# Reading a nanobody interface, one replacement at a time

The starting design is a nanobody (VHH) of 122 residues, and the way it sits on its target is uncertain: modelling gives it no reliable pose. That target is a DUF3237 domain-containing protein from Eubacteriales, possibly just one domain of it. All structures and binding effects described here come from computation, and none has been measured.

Target sequence: MEMKKYPLPAPKFEKLFRAEVLLGDVYPLGNIGGGYQEIVAVTGGSFEGSIHGEIMSFGGDWGLLYDDTVNNLDTKYLLKTDDGAYISVHCRGRLIMSLEDMQKSDEGLLAEEDYYFRQSISFTTGADPYRWMNEIVAVGISAITDDGNICLDVYKLI

Starting nanobody: QVQLQESGGGLVQAGGSLRLSCAVSGSIFRILSTDWYRQAPGKQRELVASLSYYGTTNYADSVKGRFTITRDNAKNTVYLQMNSLKPEDTAVYYCHALVSTGSYFSSIEHYWGQGTQVTVSS

Computed backbone of the complex, before any changes:
């Protein structure tokens, strides 16, 4: 099958903000027949950059682990900007980490580049200063912090 | 928070079979694997068999094809079926659980049973 020739631009990205997402309780659903599932609560955090504010103590991640190595993240949480706007965040991601990697991480022997943690991100808001966020596709470059929370840089595809 | 109790050890002649059991109790959430280790006199403790929560198994080369690890989820019990036993299999066998206590399996704890003696006579 031959693809039609359409010139498309190479992808470019603009950094929007750095976020720290604080995690709380873990609610194990267990083996659901297609993997192991657990829900991880979001308890707060902050974001700083082109937009800035706090992350509300609301939301969570419905993670699905399969093959002992791949965690599918399905995360929803809520941003509150410093000027009072609410922005809903929906992330779908991949965290690739074997049992060996988990042990290295526990021993302080795993660097952020030694595992794959990437997210697709969409935003929803009715607040006028931020409505442009409804119209973009964004990605996150993420890491698990030493205290078990999430740090990510969020980029808009331009 | 996790407690492990082994049973099924004993004396057996070479070529014989034994089935070890490991009953798991307490807070069983977040168990990543349940495993069997063994320690012969004067030697270091070594991994014999591993069973992940997803069902992935791993075996030491010295027991390949002779030992089988299985799990009964209804009883929270892990078994080690040991066939074609050899005198060099003589050891104290320990049940072990690898437990994550952090988000996304970021923190790891090790839990051990008290062990059960297996003696294989020639």
């Amino acid at each position: 099958m031959e693809m039609k020739k359409y010139p498309l631009p190479a992808p470019k990205f603009e950094k929007l903000f750095r976020a720290e997402v604080l995690l709380g309780d873990v609610y194990p659903l267990g083996n659901i027949g297609g993997g192991y599932q657990e829900i991880v609560a979001v308890t707060g955090g902050s974001f700083e950059g082109s937009i800035h504010g706090e992350i509300m103590s609301f939301g969570g991640d419905w993670g699905l682990l399969y093959d002992d190595t791949v965690n599918n993240l399905d995360t929803k949480y809520l941003l509150k900007t410093d000027d009072g706007a609410y922005i809903s965040v929906h992330c779908r991601g991949r965290l690739i980490m074997s049992l060996e990697d988990m042990q290295k991480s526990d021993e302080g022997l795993l660097a952020e580049e030694d595992y794959y943690f990437r997210q697709s991100i969409s935003f929803t808001t009715g607040a006028d200063p931020y409505r442009w966020m409804n119209e973009i596709v964004a990605v996150g470059i993420s890491a698990i912090t030493d205290d078990g929370n999430i740090c990510l840089d969020v980029y808009k595809l331009i | 928070q996790v407690q492990l109790q082994e049973s099924g050890g004993g004396l057996v002649q070479a070529g014989g079979s034994l089935r070890l059991s490991c009953a798991v109790s307490g807070s069983i959430f977040r168990i990543l694997s349940t495993d069997w280790y063994r320690q012969a006199p004067g030697k270091q403790r070594e991994l014999v068999a591993s069973l992940s929560y997803y069902g992935t198994t791993n075996y030491a080369d010295s027991v390949k094809g002779r030992f089988t690890i299985t799990r009964d989820n209804a009883k929270n019990t892990v078994y080690l079926q040991m066939n074609s036993l050899k005198p060099e299999d003589t050891a104290v066998y320990y049940c072990h659980a690898l437990v994550s206590t952090g988000s996304y399996f970021s923190s790891i704890e090790h839990y051990w049973g008290q062990g059960t003696q297996v003696t294989v006579s020639s």

Residues are numbered sequentially along each chain, without an antibody numbering scheme. Each trial is made on the best design so far, called the parent, and compared with it. Replacements are always in the nanobody, whose binding loops are CDR1, CDR2 and CDR3.

## Trial 1: Y104F

What happens if Tyr104 in CDR3 loses its hydroxyl but keeps its ring?

Prediction: Affinity falls. Neither the parent nor the variant settles into a dependable pose, so no particular contact explains the drop. The hydroxyl may be useful, but we cannot name a partner for it here. Tyr104 stays.

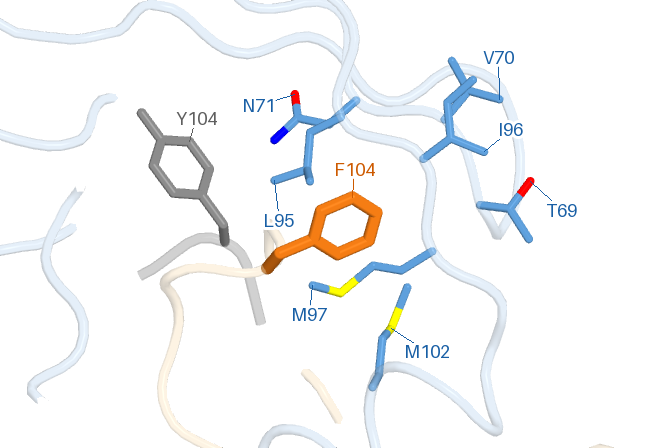
Y104F near target Asn71, Leu95, Met97 and Met102, with the old side chain in gray, the new one in orange and target residues in blue. In every panel, a dashed line is a polar contact in that particular model; only those that persist from model to model count as bonds in the text.

## Trial 2: Y104T

Suppose the same position keeps a hydroxyl and gives up the ring. How does threonine compare?

Prediction: The variant scores below the parent, and its placement is just as uncertain. Since neither a ring alone nor a small hydroxyl-bearing side chain matches tyrosine, the position may need both features together. The parent is retained.

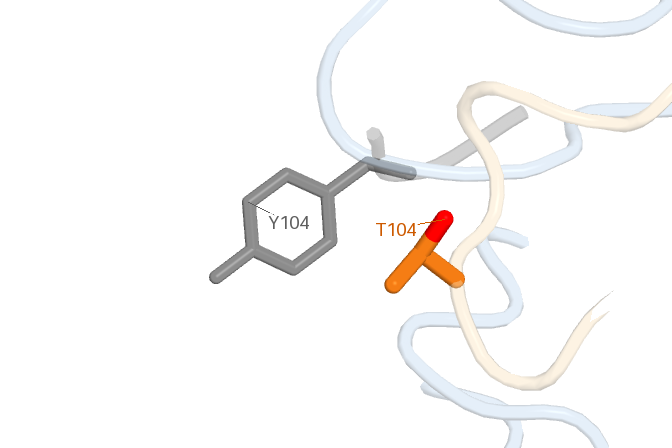
Y104T, with the old binder laid onto the new pose and no target residue close enough to draw.

## Trial 3: I108K

What does a flexible, positively charged lysine do in place of Ile108 in CDR3?

Prediction: Binding is reduced. Again there is no trustworthy pose before or after. Lysine is costly to strip of water, which could matter if this position faces a nonpolar surface, but that is only a guess. The replacement is dropped.

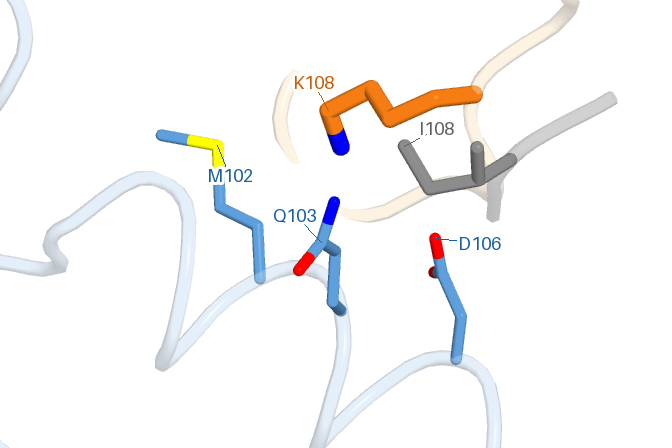
I108K with target Met102, Gln103 and Asp106.

## Trial 4: I108F

And if Ile108 becomes an aromatic phenylalanine?

Prediction: Affinity rises sharply. Where the parent has no settled placement, the variant has a defined one. The nanobody's Phe108 lies against target Met102, Ser105, Gly108, Leu109 and Leu110, and its backbone forms a hydrogen bond with that of target Gly108.

A broad, rigid ring plausibly covers this largely nonpolar patch better than branched isoleucine or charged lysine can. I108F is carried forward in the new parent.

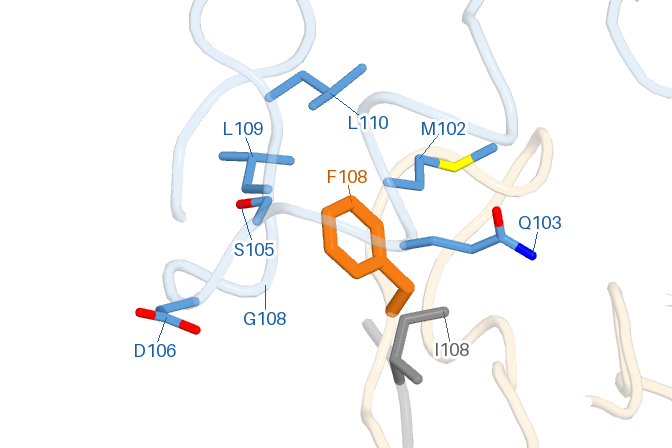
I108F among target Met102, Ser105, Gly108, Leu109 and Leu110.

## Trial 5: T56V

Valine has nearly the shape of threonine, with a methyl in place of the hydroxyl. What follows from that swap at Thr56 in CDR2?

Prediction: The variant scores far below the parent. Thr56 forms a hydrogen bond to target Asp68, and with valine the nanobody no longer has a reliable pose. Because the shape changes so little, the likely cause is the missing hydroxyl: a methyl offers nothing to a carboxylate. Thr56 is kept.

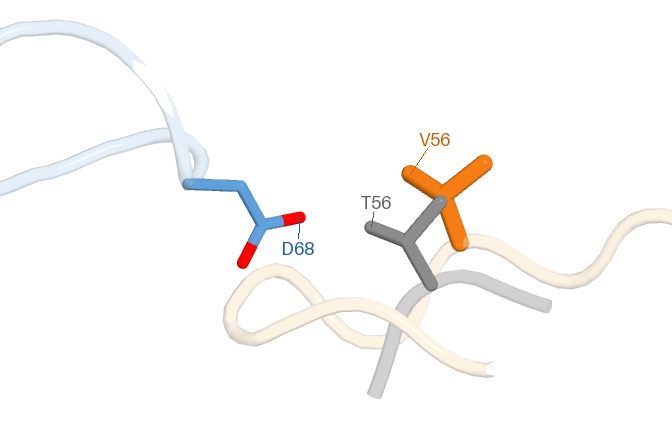
T56V beside target Asp68, with the variant laid onto the earlier design's pose.

## Trial 6: F29D

How does the design respond when Phe29 in CDR1 becomes a small, negatively charged aspartate?

Prediction: Binding is essentially unchanged. Phe29 has no consistent contact with the target, and Asp29 only grazes target Pro28 and Tyr36. In CDR2, Tyr53 gains packing against target Asn31 while Tyr54 loses its packing against target Asp68.

Position 29 seems to lie at the rim, where even a drastic change in chemistry can matter little. The parent stays as it is.

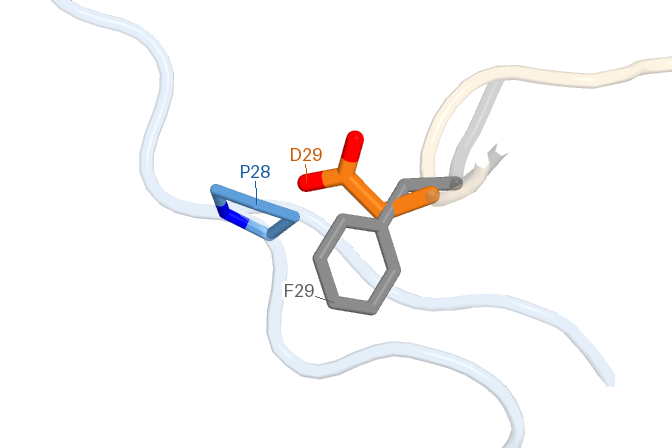
F29D next to target Pro28.

## Trial 7: H110G

What comes of removing the side chain of His110 in CDR3 altogether?

Prediction: Affinity falls steeply. His110 rests against target Gln103 and forms a hydrogen bond to the backbone of target Ser105. With glycine, the pose becomes uncertain.

Histidine can both pack and hydrogen-bond, a combination suited to this polar, helical stretch. Glycine removes those side-chain interactions and may also loosen the loop, and this trial cannot separate the two effects. His110 remains.

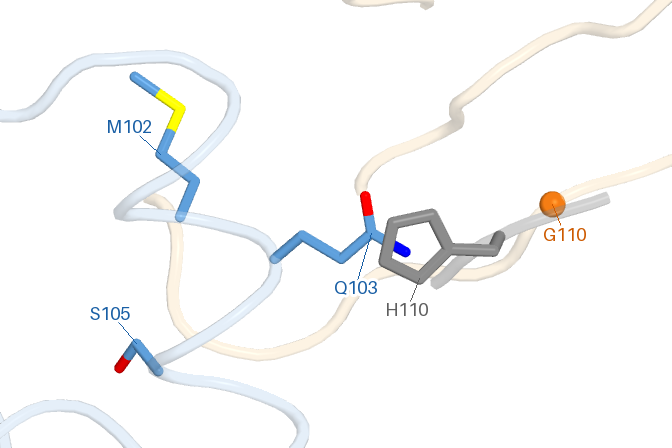
H110G near target Met102, Gln103 and Ser105.

## Trial 8: F105V

Phe105 in CDR3 is large and nonpolar. What if it becomes a smaller, still nonpolar valine?

Prediction: Binding is greatly reduced. The parent's ring presses against target Tyr36 and Leu65, whereas the variant has no dependable placement. Being hydrophobic is apparently not enough, and valine probably lacks the reach and flat surface to fill the same space. The parent keeps Phe105.

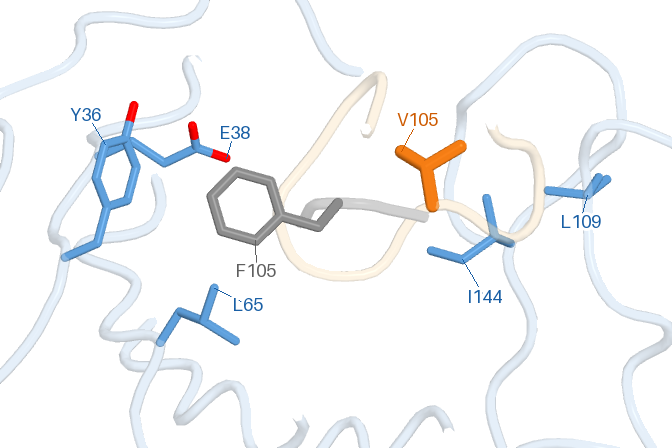
F105V with target Tyr36, Leu65 and Ile144, the variant laid onto the earlier design's pose.

## Trial 9: S106M

Next door in CDR3, how does a long, nonpolar methionine compare with Ser106?

Prediction: This design scores well below the parent, by a large margin. Ser106 sits against target Ile144, and with methionine no clear pose emerges. An isoleucine neighbour might seem to invite a greasier partner, but there may be no room for one, or serine may help shape the loop. Ser106 stays.

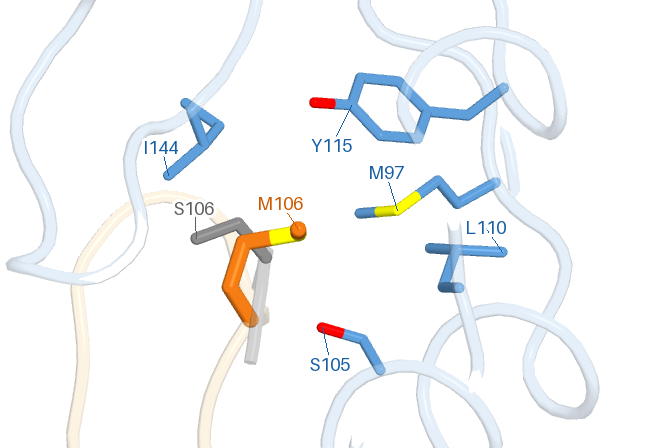
S106M among target Met97, Leu110, Tyr115 and Ile144.

## Trial 10: F29T/S52M

What is the joint effect of threonine at position 29 in CDR1 and methionine at position 52 in CDR2?

Prediction: Affinity rises. Ser52 forms a hydrogen bond to target Asp68, and Met52 trades it for packing against target Asp68, Leu99 and Met102. Thr29 brushes target Pro28, Gly30 and Tyr36, where Phe29 had no lasting contact.

Other contacts rearrange too. The nanobody's Arg30 now lies against target Val26 and Pro28, and Tyr53 gains a backbone hydrogen bond to target Asp68. Its Leu32 loses contact with target Met102, and Ser33 with target Leu99 and Gln103.

Methionine's reach toward nonpolar residues is an attractive explanation, but neither replacement is tested alone, so the credit belongs to the pair. Both are carried forward.

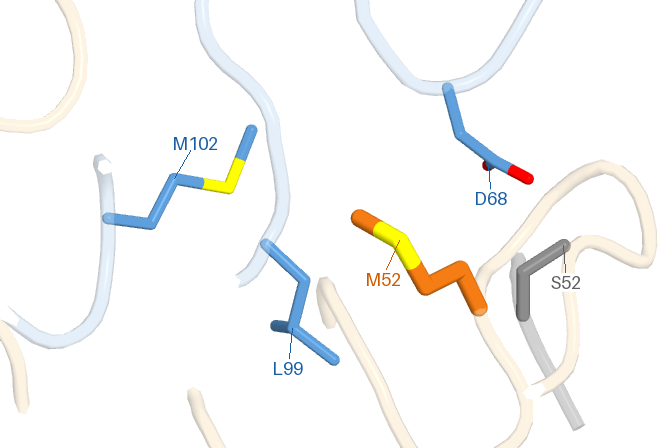
S52M with target Asp68, Leu99 and Met102.

## Trial 11: Y54F

What happens when Tyr54 in CDR2 gives up its hydroxyl?

Prediction: Binding is improved. Tyr54 hydrogen-bonds to the backbone of target Tyr36 and Leu65 and packs against target Tyr36, Tyr66 and Asp67. Phe54 loses those two bonds but extends the packing to target Gly35, Leu65 and Asp68, while keeping its backbone hydrogen bond to Asp68. In CDR3, Ser103 also comes into contact with target Val40.

A buried hydroxyl must repay the cost of leaving water, and here the plain ring may simply seat better without it. Y54F joins the parent.

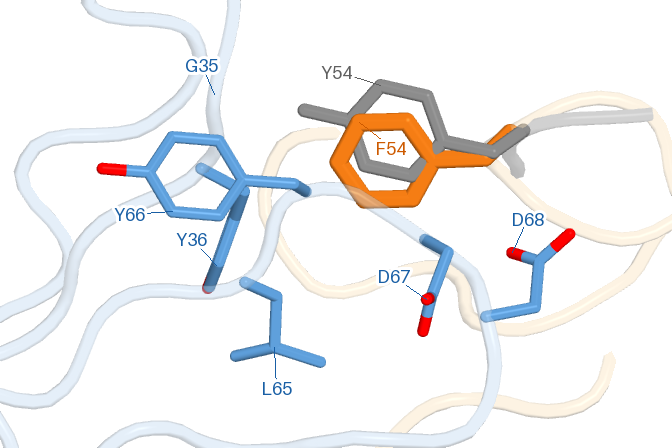
Y54F surrounded by target Gly35, Tyr36, Leu65, Tyr66, Asp67 and Asp68.

## Trial 12: Y53H/N58Y

How does CDR2 fare with a smaller ring at position 53 and a new ring at position 58?

Prediction: The pair scores below the parent. His53 keeps the backbone hydrogen bond to target Asp68, but exchanges Tyr53's packing against target Tyr36 for a hydrogen bond to target Asn31. Asn58 only skims target Leu99, and Tyr58 finds no regular partner.

Lost aromatic packing could account for the drop, although the two replacements cannot be judged separately. Neither is kept.

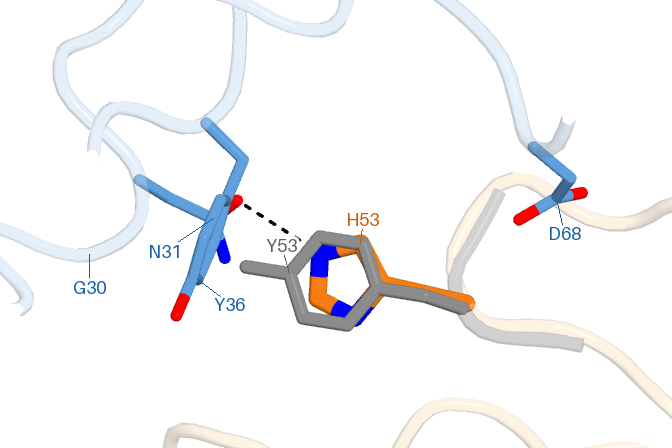
Y53H with target Gly30, Asn31, Tyr36 and Asp68.

## Trial 13: R30M

Methionine is long like arginine but uncharged. What does it do in place of Arg30 in CDR1?

Prediction: Affinity falls a long way. Arg30 lies along target Val26 and Pro28 and forms a salt bridge with target Glu38. Met30 does neither, resting against target Tyr36 instead, and the pose shifts.

The nanobody's Leu32 now meets target Leu99, and its Ser33 and Asp35 hydrogen-bond to target Gln103. Meanwhile Met52 and Phe105 lose target Met102, and Tyr104 loses target Ile144. The salt bridge therefore seems to help orient the whole nanobody. Arg30 is retained.

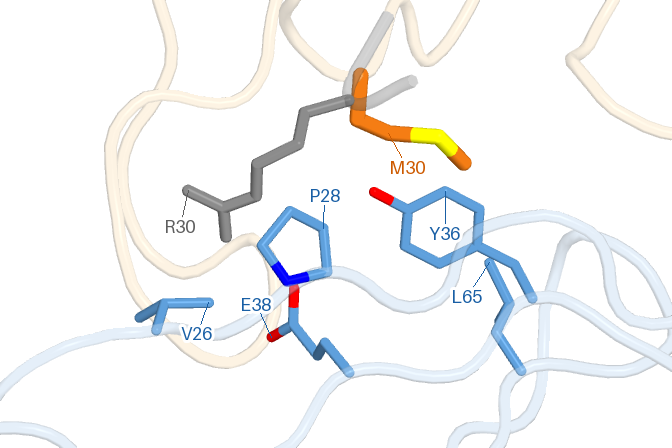
R30M with target Val26, Pro28, Tyr36 and Glu38.

## Trial 14: F54S

What if position 54 carries a small, polar serine instead of phenylalanine?

Prediction: Binding is much reduced. Ser54 makes a hydrogen bond to target Asp68, but the ring's broad packing against target Gly35, Tyr36 and Leu65 through Asp68 disappears. The nanobody's Tyr53 and Gly55 lose their backbone bonds to Asp68, and Met52 loses target Met102. Tyr53 and Phe105 do gain contact with target Leu65.

Taken with Y54F, this suggests that the ring is what matters here, perhaps because it also holds CDR2 against Asp68. Phe54 stays.

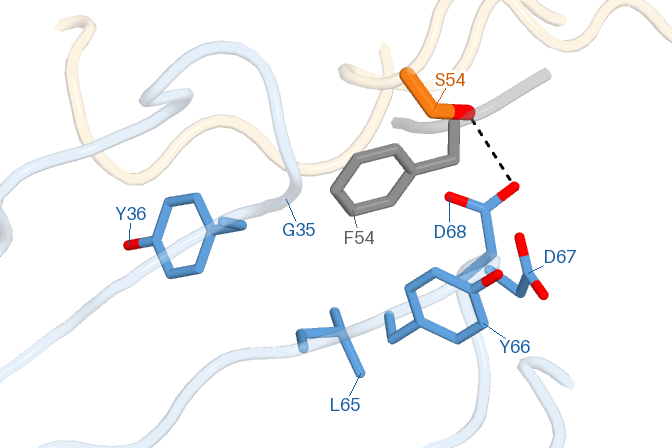
F54S amid target Gly35, Tyr36, Leu65, Tyr66, Asp67 and Asp68.

## Trial 15: R30M/S50H

What results when methionine at position 30 is combined with histidine at position 50 in CDR2?

Prediction: The variant ranks far below the parent. Met30 again trades target Val26, Pro28 and the Glu38 salt bridge for target Tyr36. Ser50 hardly reaches target Leu99, whereas His50 packs against and hydrogen-bonds to target Gln103. The nanobody's Phe105 also gains target Leu65.

R30M alone causes a large predicted loss, so it probably dominates here. Histidine does not rescue it, though its own effect remains unknown. The parent is unchanged.

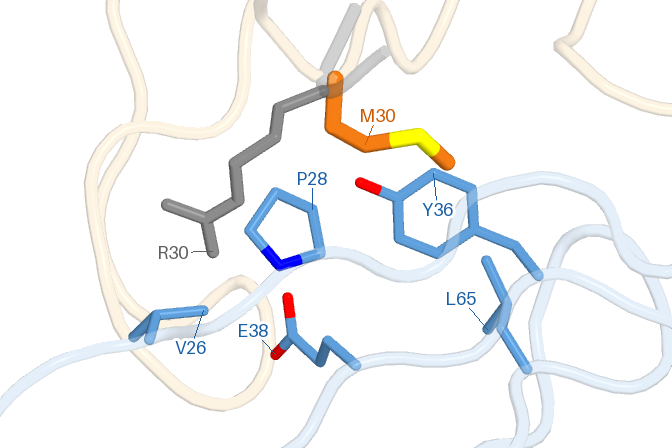
R30M with target Val26, Pro28, Tyr36, Glu38 and Leu65.

## The resulting design

The best design is the one from trial 11, carrying F29T/S52M/Y54F/I108F. Its predicted affinity is far above that of the start, and its interface is modelled with confidence.

Final nanobody: QVQLQESGGGLVQAGGSLRLSCAVSGSITRILSTDWYRQAPGKQRELVASLMYFGTTNYADSVKGRFTITRDNAKNTVYLQMNSLKPEDTAVYYCHALVSTGSYFSSFEHYWGQGTQVTVSS

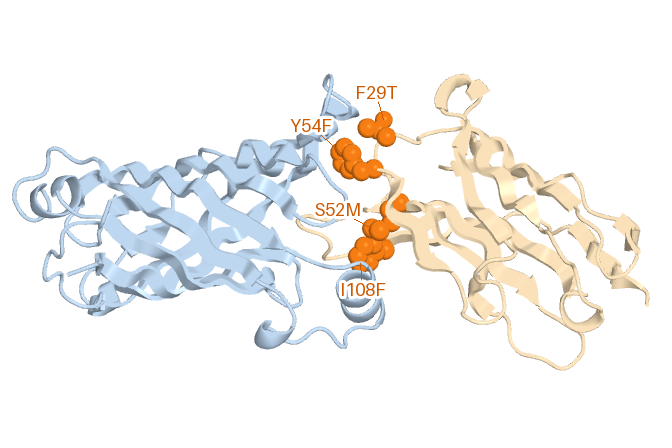
The whole final complex, with the target in pale blue, the nanobody in pale orange and the side chains that differ from the start as orange spheres.

## What this target wants from a binder

The predictions favor aromatic side chains at several CDR3 positions. In the final model, Tyr104 packs among the target's strand residues Leu23, Val40, Leu73, Leu95, Ile144 and Ile150 and hydrogen-bonds to target Asp61. That may explain why both its ring and its hydroxyl seem useful, although those trials lacked a reliable pose. The nanobody's Phe105 now meets target Met97 and Met102, and its Phe108 covers the helical target residues Met102, Ser105 and Asp106. His110 adds packing and a hydrogen bond at that same aspartate.

In CDR2, they favor a nonpolar ring at position 54 and hydrogen-bond donors around target Asp68, supplied by the backbone of nanobody residues 53 to 56 and the hydroxyl of Thr56. Tyr53 against target Tyr36 and Met52 against target Leu99 and Met102 fit as well, though their evidence comes only from paired replacements. In CDR1, they favor a long, positive side chain at position 30 to reach target Glu38, while position 29 appears tolerant.

The changes to avoid, by these predictions, are shrinking the rings at 54, 104 or 105, stripping the hydroxyl from 56 or 104, neutralizing Arg30, removing the His110 side chain, and placing methionine at 106 or lysine at 108.